Researcher: The target is damage-inducible protein DinB from Mucilaginibacter: MENNQIKQQVNHAVEGFTSSASILNHWQGHRRLTRLVIEAFPEEELFNYAIGGMRPFAVMVHEMISIADAGIQDLFHNTSTPLAELSHHSGKCFACTKEEVLNLWDDVTHKIDTLWPLVPQQRFHEMMLAFGKFEGITSDLVLYWIDNEIHHRGQGYVYLRSLEIEPPAFWARY

The starting design is an 80-residue minibinder: MSELAKKMIDKLAKAILAKLKAAGVSSMSYEKAFDIADVYLDTQGKKGKEQSDEEIDAQAQELVDLILENKDYLGLKDDN

The predicted pose of the binder on its target:
Amino acid sequence: MENNQIKQQVNHAVEGFTSSASILNHWQGHRRLTRLVIEAFPEEELFNYAIGGMRPFAVMVHEMISIADAGIQDLFHNTSTPLAELSHHSGKCFACTKEEVLNLWDDVTHKIDTLWPLVPQQRFHEMMLAFGKFEGITSDLVLYWIDNEIHHRGQGYVYLRSLEIEPPAFWARY
Amino acid sequence: MSELAKKMIDKLAKAILAKLKAAGVSSMSYEKAFDIADVYLDTQGKKGKEQSDEEIDAQAQELVDLILENKDYLGLKDDN
């Protein structure tokens, strides 16, 4: 009994700091909170409100969706979608309603959930060329995708507060 | 890793391999199926929890459908 407990503790320490499952759960927790922020915007302001020469929040959300969608597909397929081919750079109409934005968000969330278990675990330790431009260790690039979403969600909080709208609690991602 | 977790991952991995074989794909190694099962159960919060044969079968079917859809990128070959 005690020897098995000690063996499990030693195995935990040797397995490293975190796991790919833990990173996925971290990312999806943040994505759930970002979704609540999108929902909190009135539709007009989602597409048109901006502060200080920054972009409307819908444009930031398009960037988040485009990066996550290309990122998860490139992670799984071991490919590199050129930056100019990402949908937020293509000039195509992204979405015309809040409902469409949320549906696109959910499509990417689902794609992340379905592809993640299939990614070879060694791939996270290899070099990747994200979007034809950003070279780094794959796990670091995944963190960049997550950081981008968190960064722009923070801008969304500022927008909501300036509109006198109460944003979701920061800890609601748990 | 607990013995229960290893048991559940092994059961799911074997179910994945059995379903792949029935679909004409025998090229996936046990080690790869084990890794897929490990990550999947971990993401679902079910690693280390006893699961019924019916639950394992459903999970294996879901994963096999995704594996077959992505067969070329996983480096898998048809049996002929």

How does it sit on the target?

Modeller: All the structures and effects here are computed predictions about the interface, not measurements. On binder helix 2, I36 rests against target L118, V39 against P117 and Q121, Y40 against P117, D42 against A21, and T43 against A21 and L24. On binder helix 3, L66 meets target T114, while N70, Y73 and L74 gather around target F76, with Y73 also reaching target H77. Each candidate mutates the binder and is compared with the parent sequence, the best design so far.

Researcher: Should I expect D42->E with N70->H to leave binding intact, or change it?

Modeller: Change it, for the better, by prediction. E42 keeps the contact with target A21 and adds hydrogen bonds to target S19 and S22, plausibly through its longer reach. H70 stays on target F76 and adds L115, while binder D35 settles against target Q121. Neither mutation can be credited alone, and both carry forward.

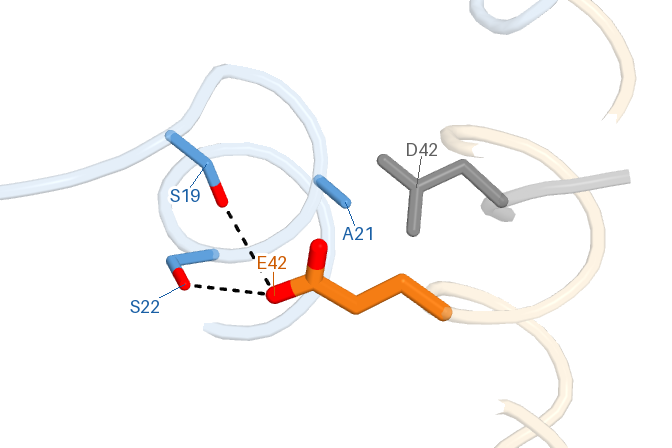
D42->E, with the old side chain gray, the new one orange, and target S19, A21 and S22 blue. The close-ups each come from a single predicted structure, whose polar contacts are dashed; some don't hold up in repeat predictions, and the text doesn't count them.

Researcher: Is a candidate with E3->H, V39->S and E42->G likely to gain or lose affinity?

Modeller: Likely to lose a great deal, with no reliable pose predicted. Binder E3, on helix 1, has no steady contact to lose. Serine offers target P117 less nonpolar surface, and glycine removes the hydrogen-bonding side chain and may loosen helix 2.

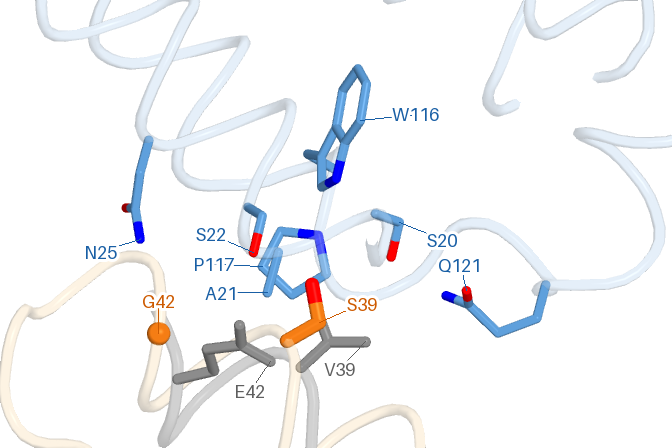
V39->S and E42->G near target A21, S22, P117 and Q121.

Researcher: Say we engineer in E31->L and E42->S. Gain, loss, or no real change?

Modeller: A large predicted loss, and the binder's placement becomes uncertain. Binder E31 lies on helix 2 without a lasting contact, so I suspect S42 is too short to reach target S19 and S22, though its effect isn't isolated.

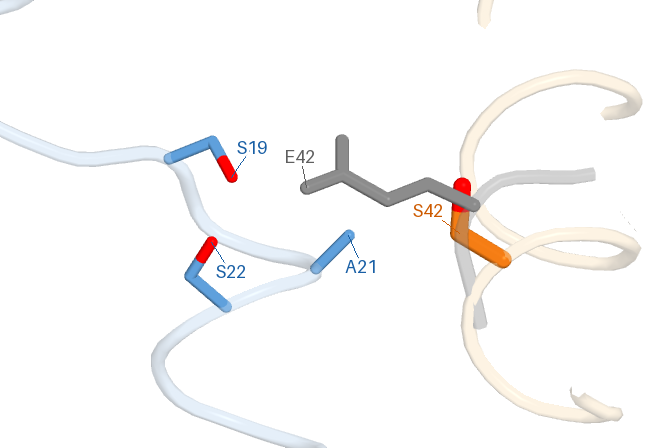
E42->S beside target S19, A21 and S22.

Researcher: Would swapping the parent sequence for the E31->W, L74->I candidate improve our hit?

Modeller: No, a severe setback is predicted, with no convincing complex. Isoleucine branches closer to the backbone than leucine and may fit target F76 poorly. The loss of binder E31, shared with the previous candidate, could also matter.

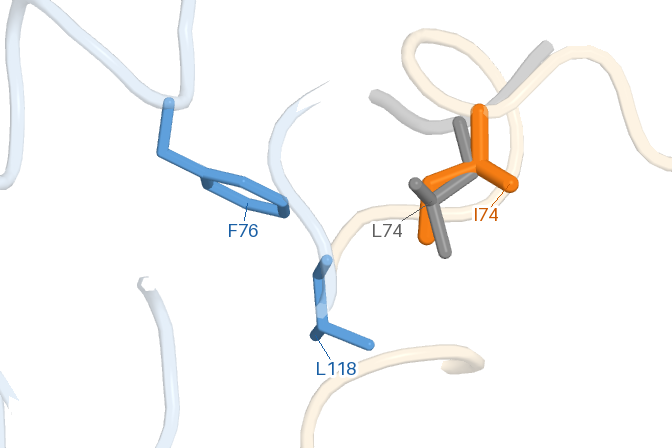
L74->I with target F76 and L118.

Researcher: Does Y30->V with H70->D hurt binding?

Modeller: Yes, it hurts modelled binding. The binder adopts a different pose, and where H70 lay against target F76 and L115, D70 only grazes target P117 through Q121. A carboxylate probably suits the original nonpolar patch badly. Binder position 30, on helix 2, has no steady contact either way.

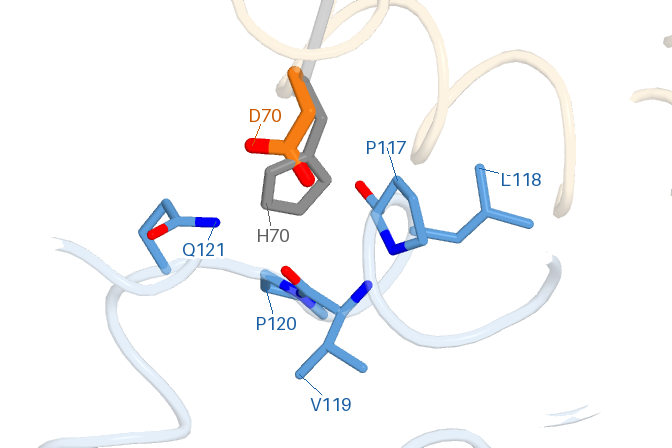
H70->D with target P117 through Q121, the old binder laid onto the new pose.

Researcher: Does the binder bind better with Q44->K and E62->K?

Modeller: Yes, better, in the prediction. Q44, on helix 2, has no regular partner, but K44 forms a salt bridge with target D113. That is the likeliest cause, although position 62 on helix 3, which stays unengaged, might contribute through overall charge. Both mutations join the parent sequence.

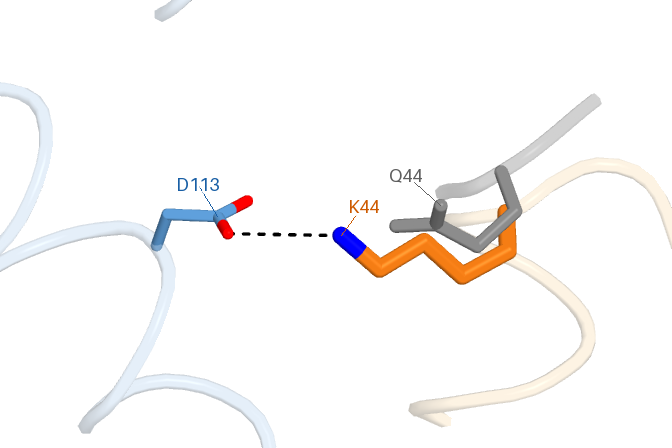
Q44->K and target D113.

Researcher: Should I expect V39->R with L66->A to preserve binding, or change it?

Modeller: Expect a change, much for the worse. R39 still lies against target P117 and Q121, and A66 against target T114. Binder Y73 even gains hydrogen bonds to target R123 and the F76 backbone. The contacts don't explain this result.

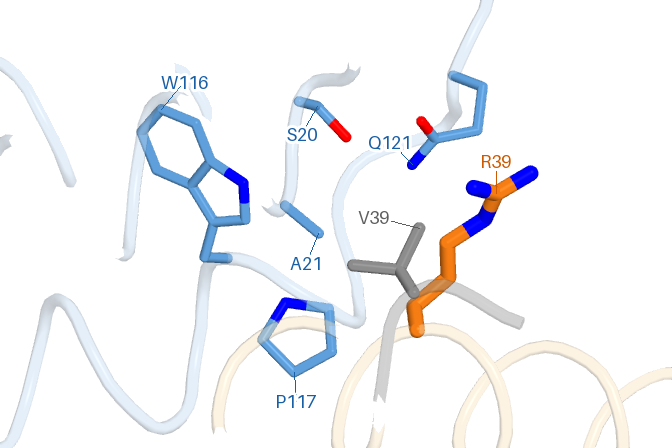
V39->R among target W116, P117 and Q121.

Researcher: Is affinity likely to rise or fall with K44->R and I67->V?

Modeller: Likely to fall. R44 keeps the salt bridge to target D113, and V67, on helix 3, brushes target L118 as isoleucine does. The contacts show no clear cause, though valine might support the binder's own packing less well.

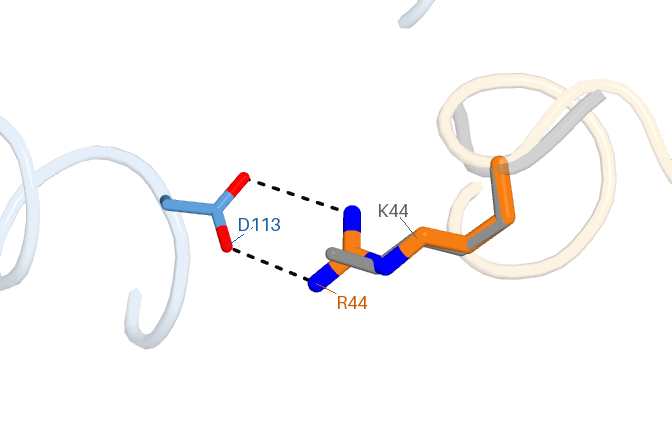
K44->R and target D113.

Researcher: Say we introduce D35->Q and K44->I. Gain, loss, or no real change?

Modeller: A large computed loss. Q35 sits against target Q121, which D35 only skims in the parent sequence, but I44 has no steady contact. Losing the salt bridge to target D113 probably outweighs the added packing.

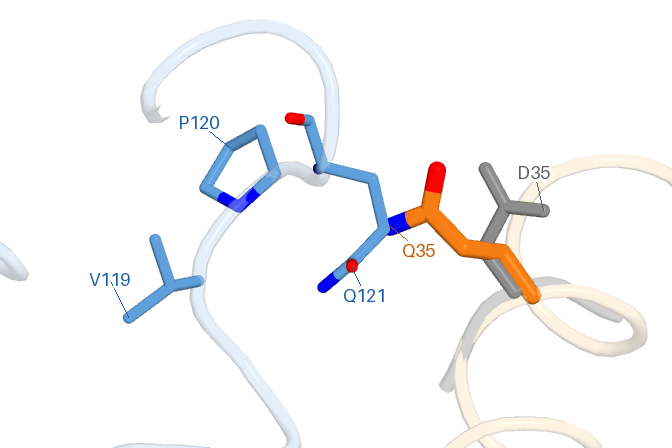
D35->Q beside target V119, P120 and Q121.

Researcher: Would the E3->K, T43->I candidate improve on the parent sequence?

Modeller: No, it's predicted to be a lateral change. I43 keeps target A21 and L24 and also reaches P117, while K3 stays off the interface. The extra contact brings no evident benefit, so the parent sequence stands.

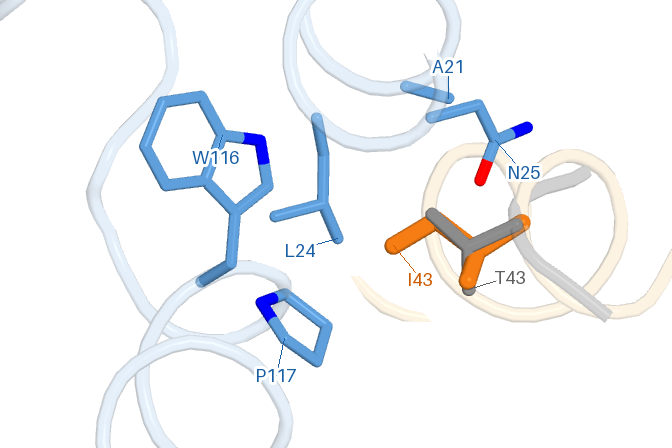
T43->I with target A21, L24 and P117.

Researcher: Does V39->R with Q59->M hurt binding?

Modeller: Yes, predicted binding suffers badly, and no dependable pose emerges. Binder Q59, on helix 3, has no steady partner. Arginine may be hard to fit where valine meets target P117 and Q121 in this setting, but the mutations can't be separated.

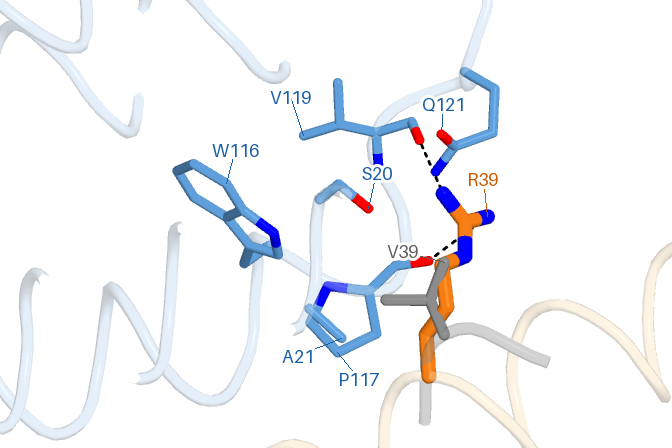
V39->R near target P117, V119 and Q121.

Researcher: Is binding better with K6->R, V39->Q and K46->L?

Modeller: No, far worse as modelled, with the pose unresolved. Binder K6 on helix 1 and K46 in a loop make no lasting target contacts. Suspicion therefore falls on replacing compact valine with polar, flexible glutamine beside target P117.

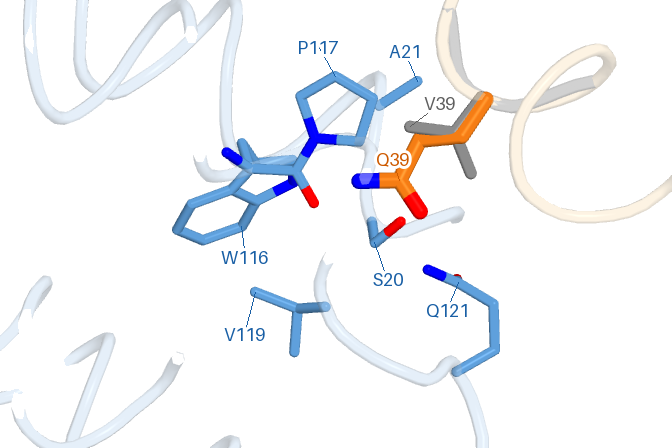
V39->Q near target P117, V119 and Q121, the candidate laid onto the earlier design's pose.

Researcher: Should I expect E3->Y, T43->V and I67->W to leave binding intact?

Modeller: No, expect it to become much worse, with no trustworthy placement. Since isoleucine is tolerated at binder position 43, valine seems the less likely cause. Tryptophan may be too bulky where I67 skims target L118, but that is inference.

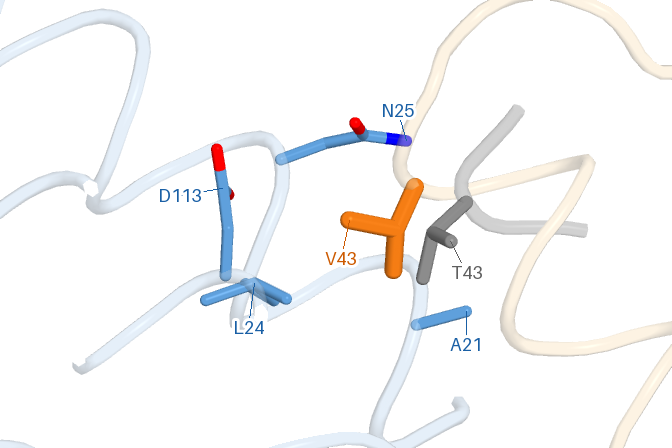
T43->V with target A21, L24, N25 and D113.

Researcher: Is the V39->F, E42->I candidate likely to gain or lose affinity?

Modeller: Likely to lose heavily, and its binding mode is uncertain. Isoleucine cannot reproduce the hydrogen bond from binder E42 to target S19, and phenylalanine may crowd target P117 and Q121. Either could be responsible.

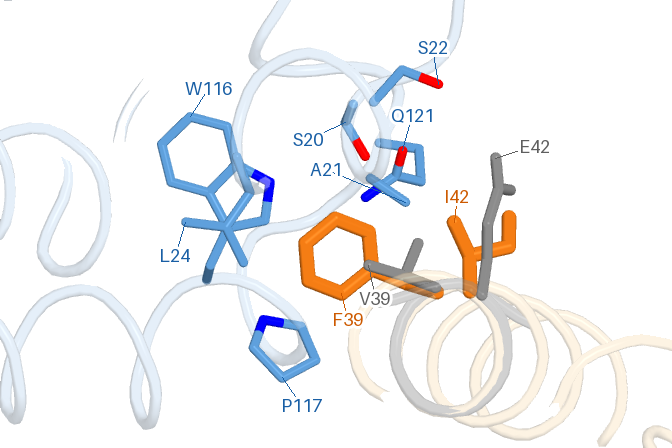
V39->F and E42->I near target A21, S22, P117 and Q121, the candidate laid onto the earlier design's pose.

Researcher: Say we make M1->I and I67->A. Gain, loss, or no real change?

Modeller: A predicted loss. Binder position 1, in the terminal loop, stays unengaged, and A67 still lightly touches target L118. The contacts leave this unexplained, although both candidates that shrink position 67 fare worse, suggesting its bulk is useful.

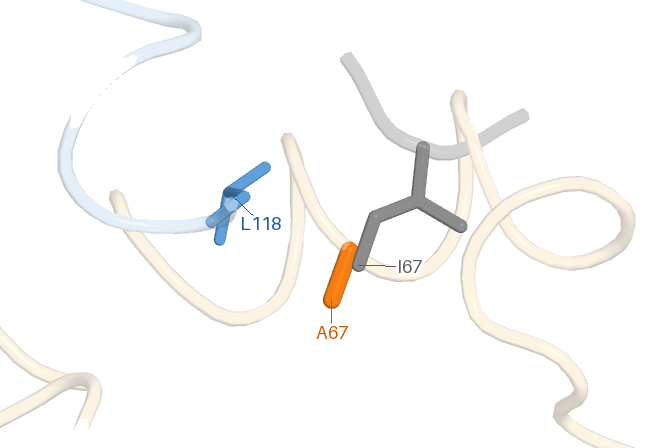
I67->A and target L118.

Researcher: Would swapping the parent sequence for the V39->R, T43->S, L66->A candidate improve our hit?

Modeller: Yes, a predicted improvement, and all three mutations are kept. R39 retains valine's packing on target P117 and Q121, and adds hydrogen bonds to Q121 and the backbones of target P117 and V119. S43 stays against target A21 and L24 and gains a backbone hydrogen bond with target N25, while A66 still meets target T114. Elsewhere, binder K44 now nestles against target D113, binder Y73 hydrogen-bonds to the target F76 backbone, and binder H70 loses touch with target L115.

The earlier candidate with only V39->R and L66->A fares far worse against the same parent sequence, so T43->S makes the difference in this combination. Positions 39 and 43 lie a helical turn apart, and the smaller serine may give arginine room to reach its partners. Whether serine helps by itself is unknown.

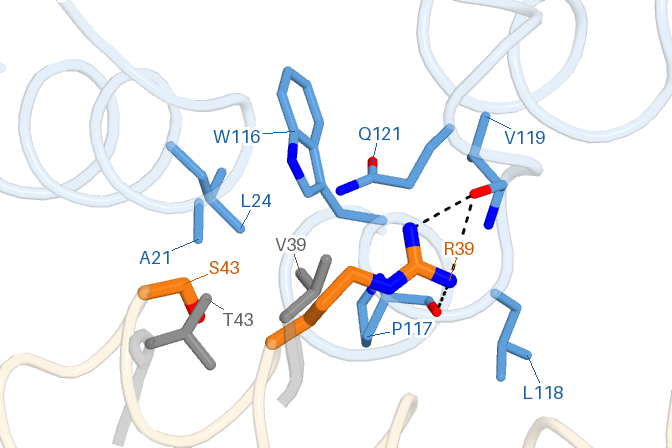
V39->R and T43->S with target A21, L24, P117, V119 and Q121.

Researcher: Which design comes out best overall?

Modeller: That candidate does, with this sequence: MSELAKKMIDKLAKAILAKLKAAGVSSMSYEKAFDIADRYLESKGKKGKEQSDEEIDAQAQKLVDAILEHKDYLGLKDDN

It carries V39->R, D42->E, T43->S, Q44->K, E62->K, L66->A and N70->H. It is predicted to bind far better than the starting design, and its interface is modelled with confidence.

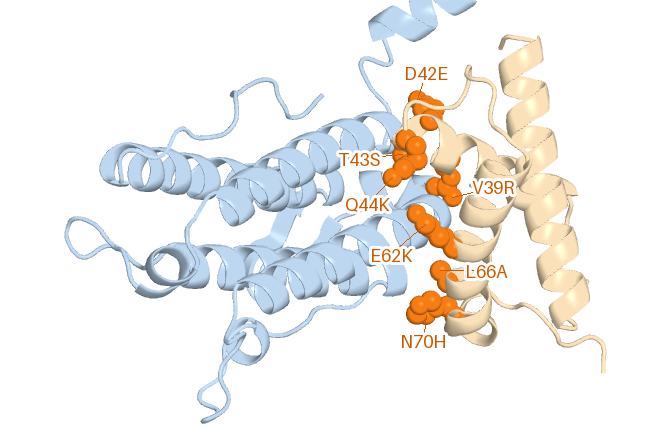
The whole final complex, with the target pale blue, the binder pale orange, and side chains that differ from the start as orange spheres.

Researcher: What does this target want from a binder?

Modeller: On binder helix 2, the predictions favor nonpolar packing surrounded by polar contacts. I36 and Y40 cover target L118 and P117, glutamate at 42 reaches target S19 and S22, and lysine at 44 pairs with target D113. At 39, they favor either valine or arginine accompanied by S43 and A66, where it can hydrogen-bond to the target backbone.

On binder helix 3, they favor rings and nonpolar side chains around target F76, supplied by H70, Y73 and L74. The tyrosine also hydrogen-bonds to target R123 and the backbones of target F76 and H77. Isoleucine at binder position 67 suits target L118.

The predictions disfavor candidates with glycine, serine or isoleucine at 42, isoleucine or arginine at 44, aspartate at 70, isoleucine at 74, or a smaller or much larger residue at 67. At 39, they argue against serine, glutamine, phenylalanine, and arginine with T43 still beside it. Those mutations all come with others, so each warning is an inference, and neighboring positions on a helix are best judged together.